# Stepwise mutation of a nanobody against a putative Se/S carrier protein-like domain

The target is a putative Se/S carrier protein-like domain-containing protein from Bacillota.

Target sequence: MRPKKLQCVVTFQTTTEAMTFEKVAKAAGLSGRIIPLPRAIAAGCGLAWKEDPKYRVLLERLINEHNLVYNKIYELVI

Starting nanobody, numbered sequentially: EVQLVESGGGLVQPGRSLTLSCAASGSTLSGLLPGWYRQAPGKQRELVAAIAGSITGYADSVKGRFTISRDNAKNSIYLQMNSLRPEDTALYYCARRRSPYSPELYWGQGTQVTVSS

The predicted pose of the binder on its target:
Amino acid sequence: MRPKKLQCVVTFQTTTEAMTFEKVAKAAGLSGRIIPLPRAIAAGCGLAWKEDPKYRVLLERLINEHNLVYNKIYELVI
Amino acid sequence: EVQLVESGGGLVQPGRSLTLSCAASGSTLSGLLPGWYRQAPGKQRELVAAIAGSITGYADSVKGRFTISRDNAKNSIYLQMNSLRPEDTALYYCARRRSPYSPELYWGQGTQVTVSS
């Protein structure tokens, strides 16, 4: 059983947004991954991007530099 | 065998500058999220700056004063630290991901930066 920890969770309206985000984030070398949308979140798409919160500053830069489309960024214990 | 070797730390007065270097051997830094971290006495280790592809990110406390850079030919990263303050005093570490598929980090041994009068 994996212990839960605070994570940065990026949500999306569409699967296309999630897949594009994953492609760009992996190419940049970020260590996060796509996960099923946590049940605590009501959003349009059943996929989210999970990232270590210490890299939130890089996520924000990545979004801005690549004009990535997303819904919202949460910090959740999961 | 992967090794990360930091250098350039020292004792400096407030307002002065230092450049830290991190040389990697045994594997490339490219694509492995290389970055600088620091740990002050009694504090948790925190990210200072990192490079992800063509983008750089900085902790709020160092934005505008510190600049991370990379030289792929020398398999090295650098941290230019300007306008140093006593609160920048810490052990500075170079780190990168163990692999493209792992969130775990390889750490260097650290180089001490002390900023005091």
């Amino acid at each position: 059983m994996r212990p839960k920890k605070l994570q940065c969770v990026v949500t999306f309206q569409t699967t296309t947004e999630a897949m594009t985000f994953e492609k760009v984030a992996k190419a940049a070398g970020l260590s996060g991954r796509i996960i099923p949308l946590p049940r605590a979140i009501a959003a349009g798409c059943g996929l989210a991007w999970k990232e270590d919160p210490k890299y939130r500053v890089l996520l924000e830069r990545l979004i801005n530099e690549h004009n990535l489309v997303y819904n919202k960024i949460y910090e959740l214990v999961i | 065998e992967v090794q990360l070797v930091e250098s350039g730390g020292g004792l400096v007065q407030p307002g002065r500058s230092l450049t830290l270097s991190c040389a990697a051997s045994g594997s490339t830094l490219s694509g492995l999220l290389p970055g600088w971290y620091r740990q002050a006495p009694g504090k948790q280790r925190e990210l200072v700056a990192a490079i992800a592809g063509s983008i750089t990110g900085y902790a709020d406390s160092v934005k505008g004063r510190f600049t991370i850079s990379r030289d792929n030919a020398k398999n090295s990263i650098y941290l230019q630290m300007n306008s140093l303050r006593p609160e920048d005093t810490a052990l500075y570490y170079c780190a990168r991901r163990r692999s493209p598929y792992s969130p775990e980090l390889y750490w260097g041994q650290g180089t001490q930066v002390t900023v005091s009068s």

All structures and outcomes described here are computed predictions, untested by experiment.

Step 1. R97P replaces an arginine in the nanobody's CDR3 whose contacts are unknown, because the starting design, the initial reference, has no reliable position on the target. The variant comes out behind in the prediction. It cannot be placed either, so contacts offer no explanation.

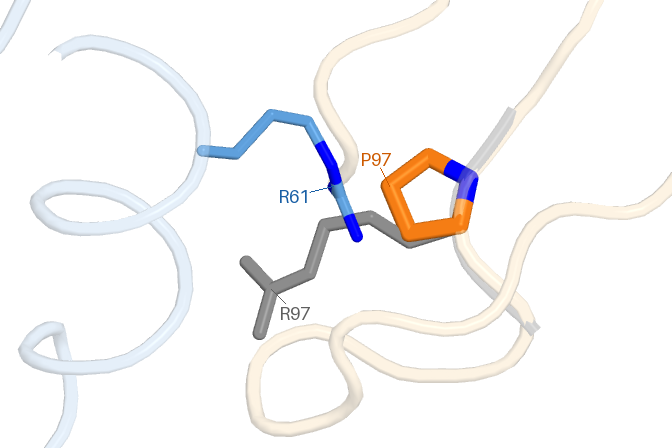
R97P near target Arg61, with the old binder overlaid on the new pose, the old side chain in gray, the new one in orange and target residues in blue. Here and below, any dashes link polar atoms that lie close in one sampled model; some don't hold up in repeat predictions, and the text doesn't count them.

Step 2. L33W/P103K changes Leu33 in CDR1 and Pro103 in CDR3, neither with assignable contacts. Predicted affinity decreases. The binding mode stays uncertain, and the effects of the bulky ring and the added charge cannot be separated.

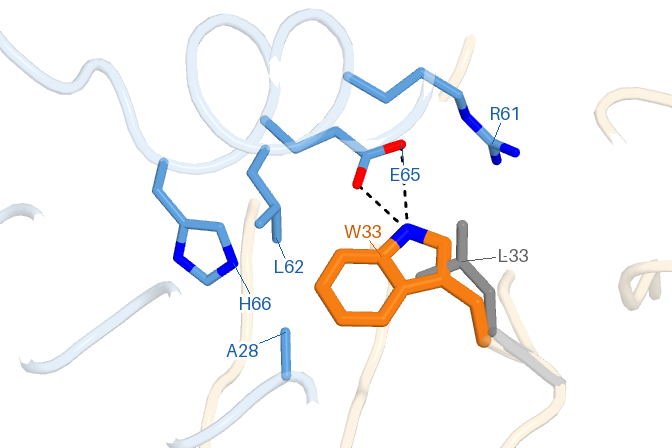
L33W in an overlay of the two binders, with target Ala28, Arg61, Leu62, Glu65 and His66.

Step 3. L33T/R97M makes Leu33 smaller and polar and removes the charge of Arg97, again in the unplaced starting design. This variant is predicted to bind more weakly. No dependable interface emerges, and neither mutation can be blamed alone.

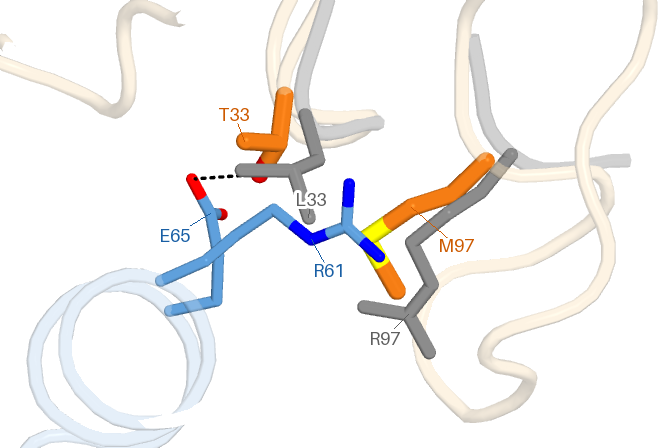
L33T/R97M in an overlay of the two binders, with target Arg61 and Glu65.

Step 4. R97V swaps Arg97, still without known partners, for a short, branched hydrophobic residue. The prediction puts it behind the starting design, which remains the reference. With the complex unresolved, the cause is unclear.

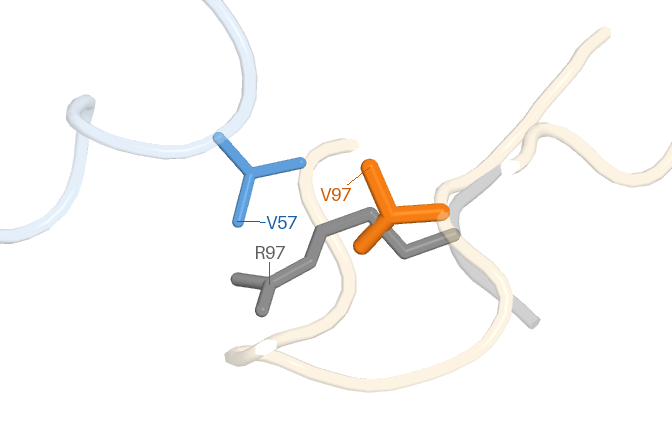
R97V in an overlay of the two binders, with target Val57.

Step 5. L33I exchanges Leu33, whose contacts are undefined, for its isomer. Predicted affinity increases greatly, and the variant becomes the reference. The nanobody now takes a well-defined position, with Ile33 resting against target Ser31 and Tyr55. Since size and hydrophobicity hardly change, shape is the likely cause: isoleucine branches nearer the backbone and may fit this surface more closely.

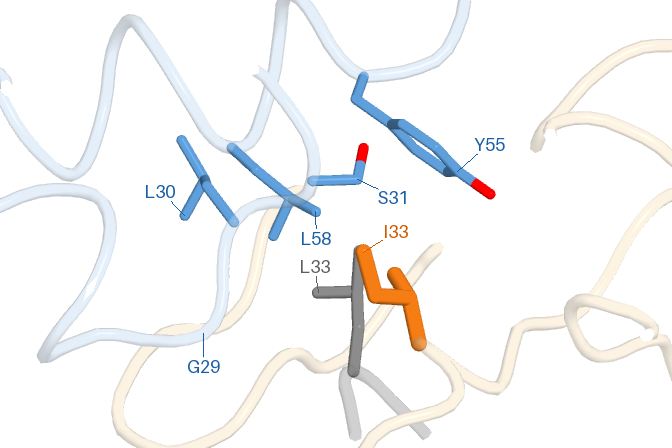
L33I with target Gly29, Leu30, Ser31, Tyr55 and Leu58.

Step 6. G57V adds a side chain to CDR2 Gly57, which only grazes target Val57 and Leu58. The variant is predicted to bind far more weakly and is dropped. It has no reliable placement, suggesting that valine crowds the target helix or disfavors a backbone conformation open to glycine.

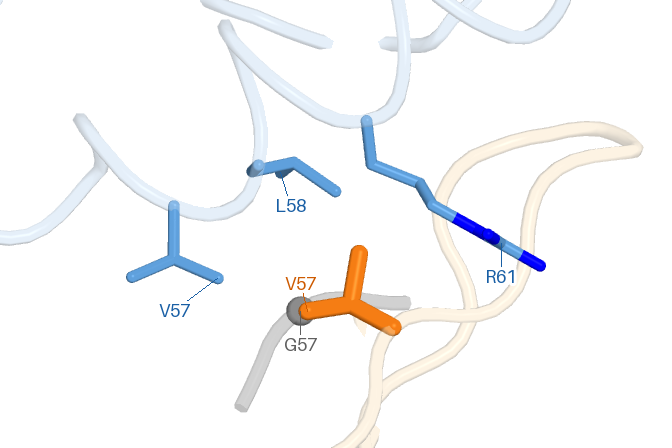
Nanobody G57V with target Val57, Leu58 and Arg61.

Step 7. Y101D/P103R alters two CDR3 residues: Tyr101, which has no consistent target contact, and Pro103, which brushes target Asp52 and Lys54. The pair comes out ahead in the prediction and is carried forward. Asp101 likewise finds no steady partner. Arg103 lies against target Lys5 and Asp52, hydrogen-bonds to Gln7 and the Leu6 backbone, and bonds through its own backbone to Lys54. These contacts may explain the gain, but neither mutation is tested alone.

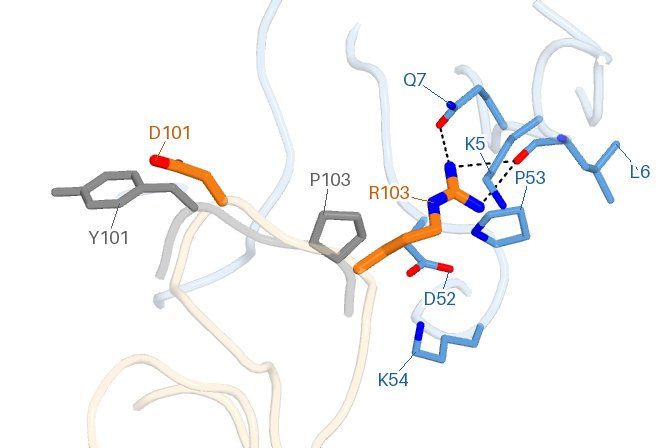
Y101D/P103R with target Lys5, Leu6, Gln7, Asp52 and Lys54.

Step 8. A52W enlarges CDR2 Ala52, which lightly touches target Ala28, Gly29, Leu30 and Leu58. Predicted affinity decreases sharply, so alanine stays. The nanobody loses its defined position, probably because a space that accepts a methyl group cannot hold an indole ring.

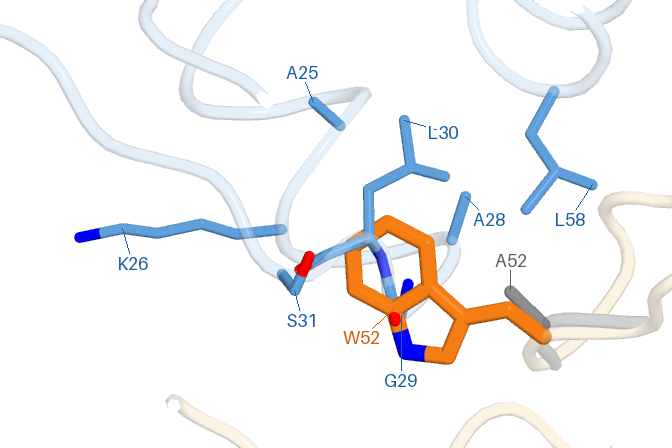
A52W overlaid on the earlier pose, with target Ala28, Gly29, Leu30 and Leu58.

Step 9. R103S shortens the residue that contacts target Lys5, Leu6, Gln7, Asp52 and Lys54. Predicted affinity is essentially unchanged, and the reference keeps Arg103. Ser103 retains only the backbone hydrogen bond to Lys54, while nanobody Ala52 gains packing against target Gly29. The arginine side chain thus appears dispensable. The gain in step 7 may instead reflect that backbone bond, release from proline's constraints, or Asp101.

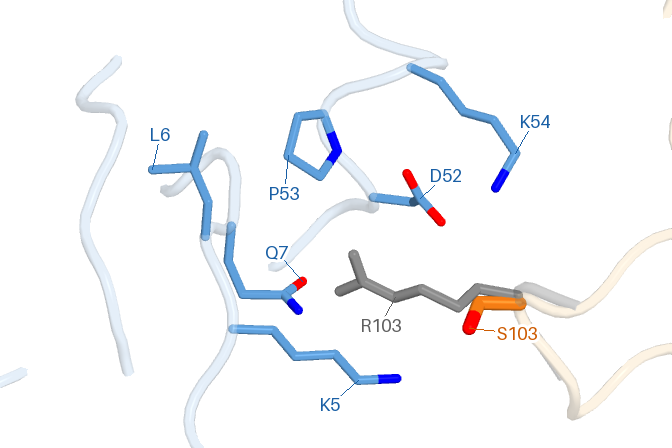
R103S with target Lys5, Leu6, Gln7, Asp52 and Lys54.

Step 10. I33V trims one carbon from Ile33, which in the current reference sits against target Leu30, Ser31 and Tyr55. The variant is predicted to bind more weakly and is set aside. Val33 reaches only Tyr55, although nanobody Ala52 now meets target Leu30 and nanobody Arg97 meets Ser31. Valine also branches near the backbone, so isoleucine's length seems to matter as well.

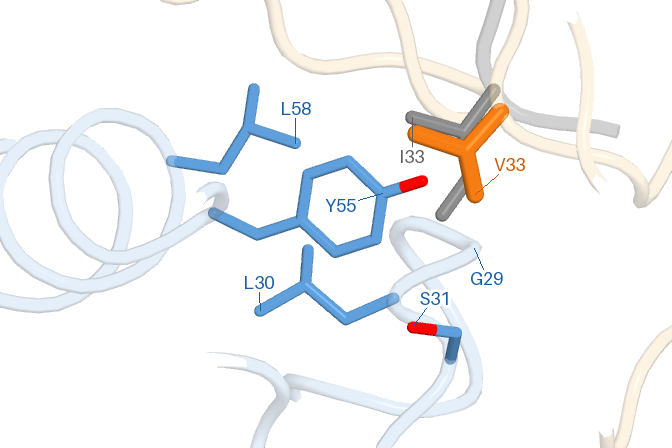
I33V with target Leu30, Ser31 and Tyr55.

Step 11. G57R puts a long, charged residue in place of Gly57, just within reach of target Val57 and Leu58. It comes out far behind in the prediction, and glycine is retained. No trustworthy interface remains. Similar results from two such different residues as valine and arginine suggest a need for glycine's small size or backbone freedom.

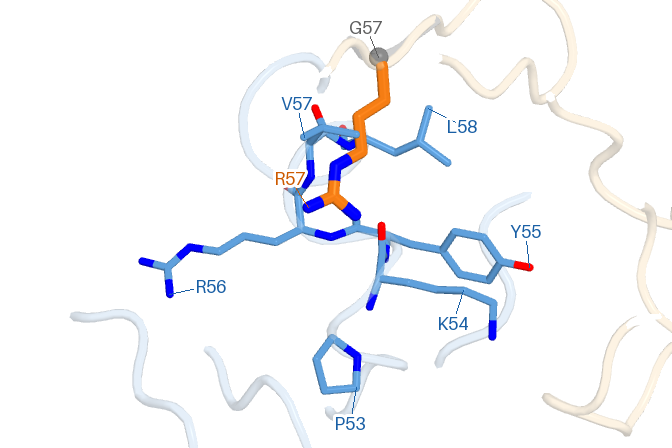
Nanobody G57R overlaid on the earlier pose, with target residues Pro53 through Leu58.

Step 12. I55E introduces a carboxylate at CDR2 Ile55, which nestles against Leu58, Arg61 and Leu62 on a target helix. Binding is predicted to be much weaker, and the reference stands. The variant cannot be placed reliably. Although glutamate could in principle pair with Arg61, lost hydrophobic packing and the cost of burying a charge beside leucines probably dominate.

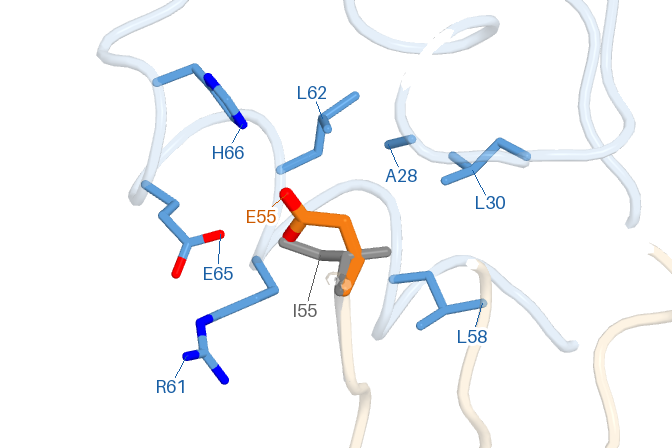
I55E overlaid on the earlier pose, with target Leu58, Arg61 and Leu62.

Step 13. G53R gives a long, charged side chain to CDR2 Gly53, which makes marginal contact with target Ala28. The variant is predicted to bind more tightly and becomes the reference. Arg53 hydrogen-bonds to the backbone of target Lys26 and Ala27, forms a backbone-to-backbone bond with Ala28 and rests on Gly29, as nanobody Ala52 now does too. Carbonyls at the end of a helix lack their usual partners, which plausibly makes this site receptive to a positively charged donor.

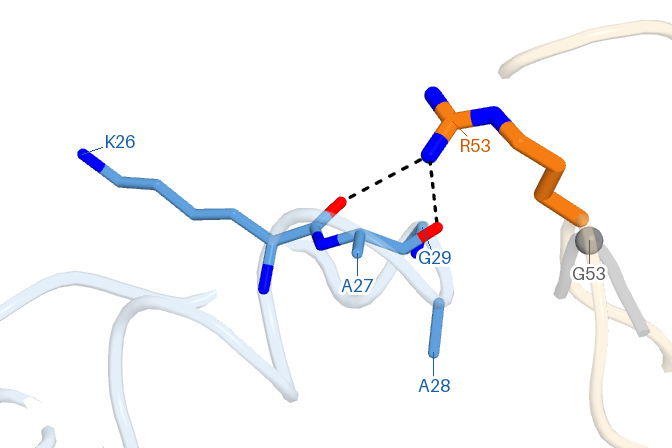
G53R with target Lys26, Ala27, Ala28 and Gly29.

Step 14. L105Y places an aromatic ring at CDR3 Leu105, which leans on target Lys54. Predicted affinity decreases steeply, so leucine is kept. Tyr105 still contacts Lys54 and adds a hydrogen bond to target Tyr55. Nanobody Arg103 regains a bond to target Gln7 but loses its backbone bond to Lys54. The ring may shift the loop unfavorably, though the contacts do not fully explain so large a loss.

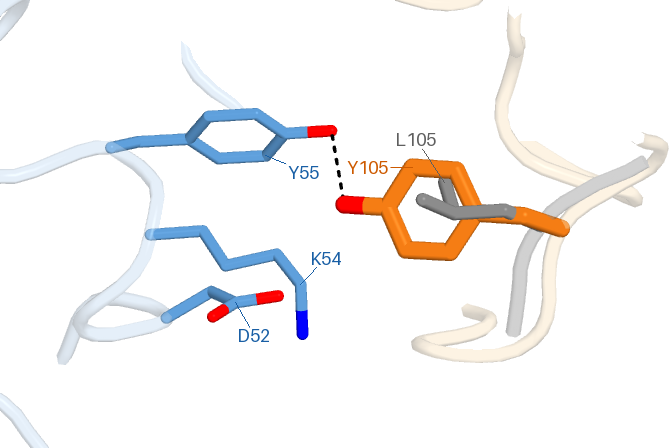
L105Y with target Asp52, Lys54 and Tyr55.

Step 15. Y58M substitutes a flexible side chain for CDR2 Tyr58, which skims target Val57. The variant comes out about level in the prediction and is not adopted. Met58 touches the same residue just as faintly, consistent with a position at the edge of the interface.

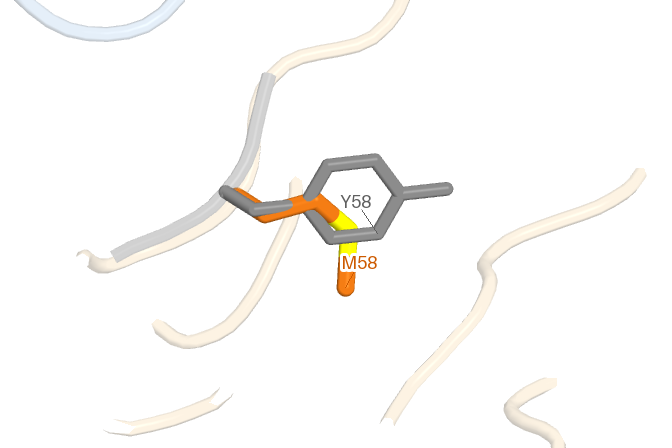
Y58M, with no target residue near enough to be drawn.

Step 16. Y58W enlarges the ring of the same Tyr58, beside target Val57. Predicted affinity shows little change, and tyrosine stays. Trp58 reaches target Arg61, while nanobody Ala50 loses its packing against target Leu58, so the two changes may offset each other.

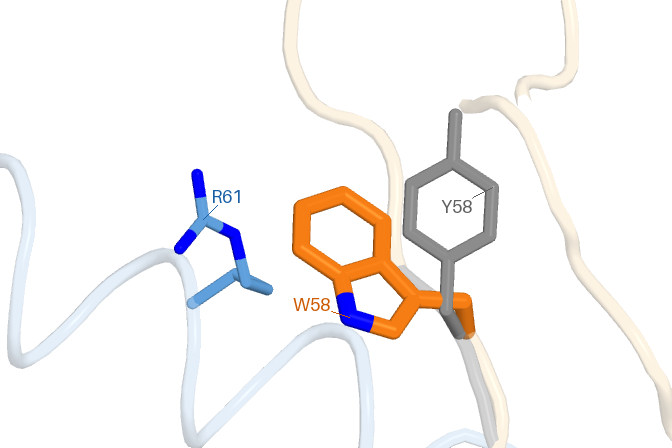
Y58W with target Arg61.

The best design overall is the reference from step 13. It carries L33I/G53R/Y101D/P103R, has a confidently modelled interface and is predicted to bind far more tightly than the starting nanobody.

Final sequence: EVQLVESGGGLVQPGRSLTLSCAASGSTLSGLIPGWYRQAPGKQRELVAAIARSITGYADSVKGRFTISRDNAKNSIYLQMNSLRPEDTALYYCARRRSPDSRELYWGQGTQVTVSS

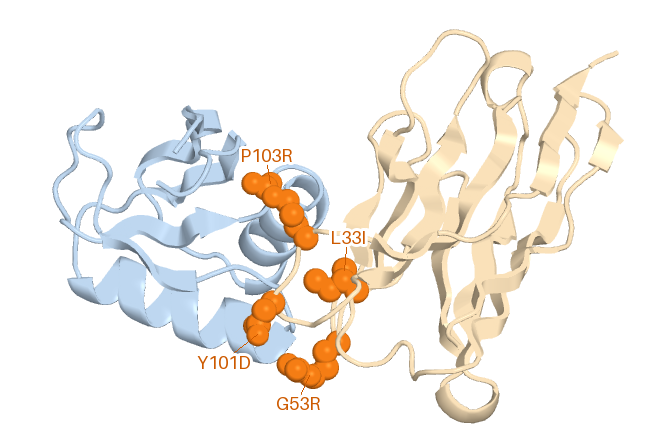
The final complex, with the target in pale blue, the nanobody in pale orange and side chains that differ from the start as orange spheres.

The predictions favor a binder with closely fitted aliphatic side chains at two sites: Ile33 against target Leu30, Ser31 and Tyr55, and Ile55 against target Ala28, Arg61 and Leu62. Leucine and valine both fall short at position 33, and glutamate is strongly disfavored at 55. Around these, nanobody Tyr37 and Leu105 contact target Lys54, Ala50 meets target Leu58, and Arg97 lies against target Tyr55.

The favored polar contacts largely involve backbone atoms. A long, positively charged donor at nanobody position 53 suits the helix end at target Lys26 to Ala28, supported by hydrogen bonds from Ser54 to target Ala28 and from Thr56 to target Arg61. Position 103 accepts arginine or serine, both of which keep the backbone bond to target Lys54, and position 58 tolerates tyrosine, methionine or tryptophan. The predictions argue against added bulk at nanobody Ala52 and Gly57, and against tyrosine at 105, even though it offers a new hydrogen bond.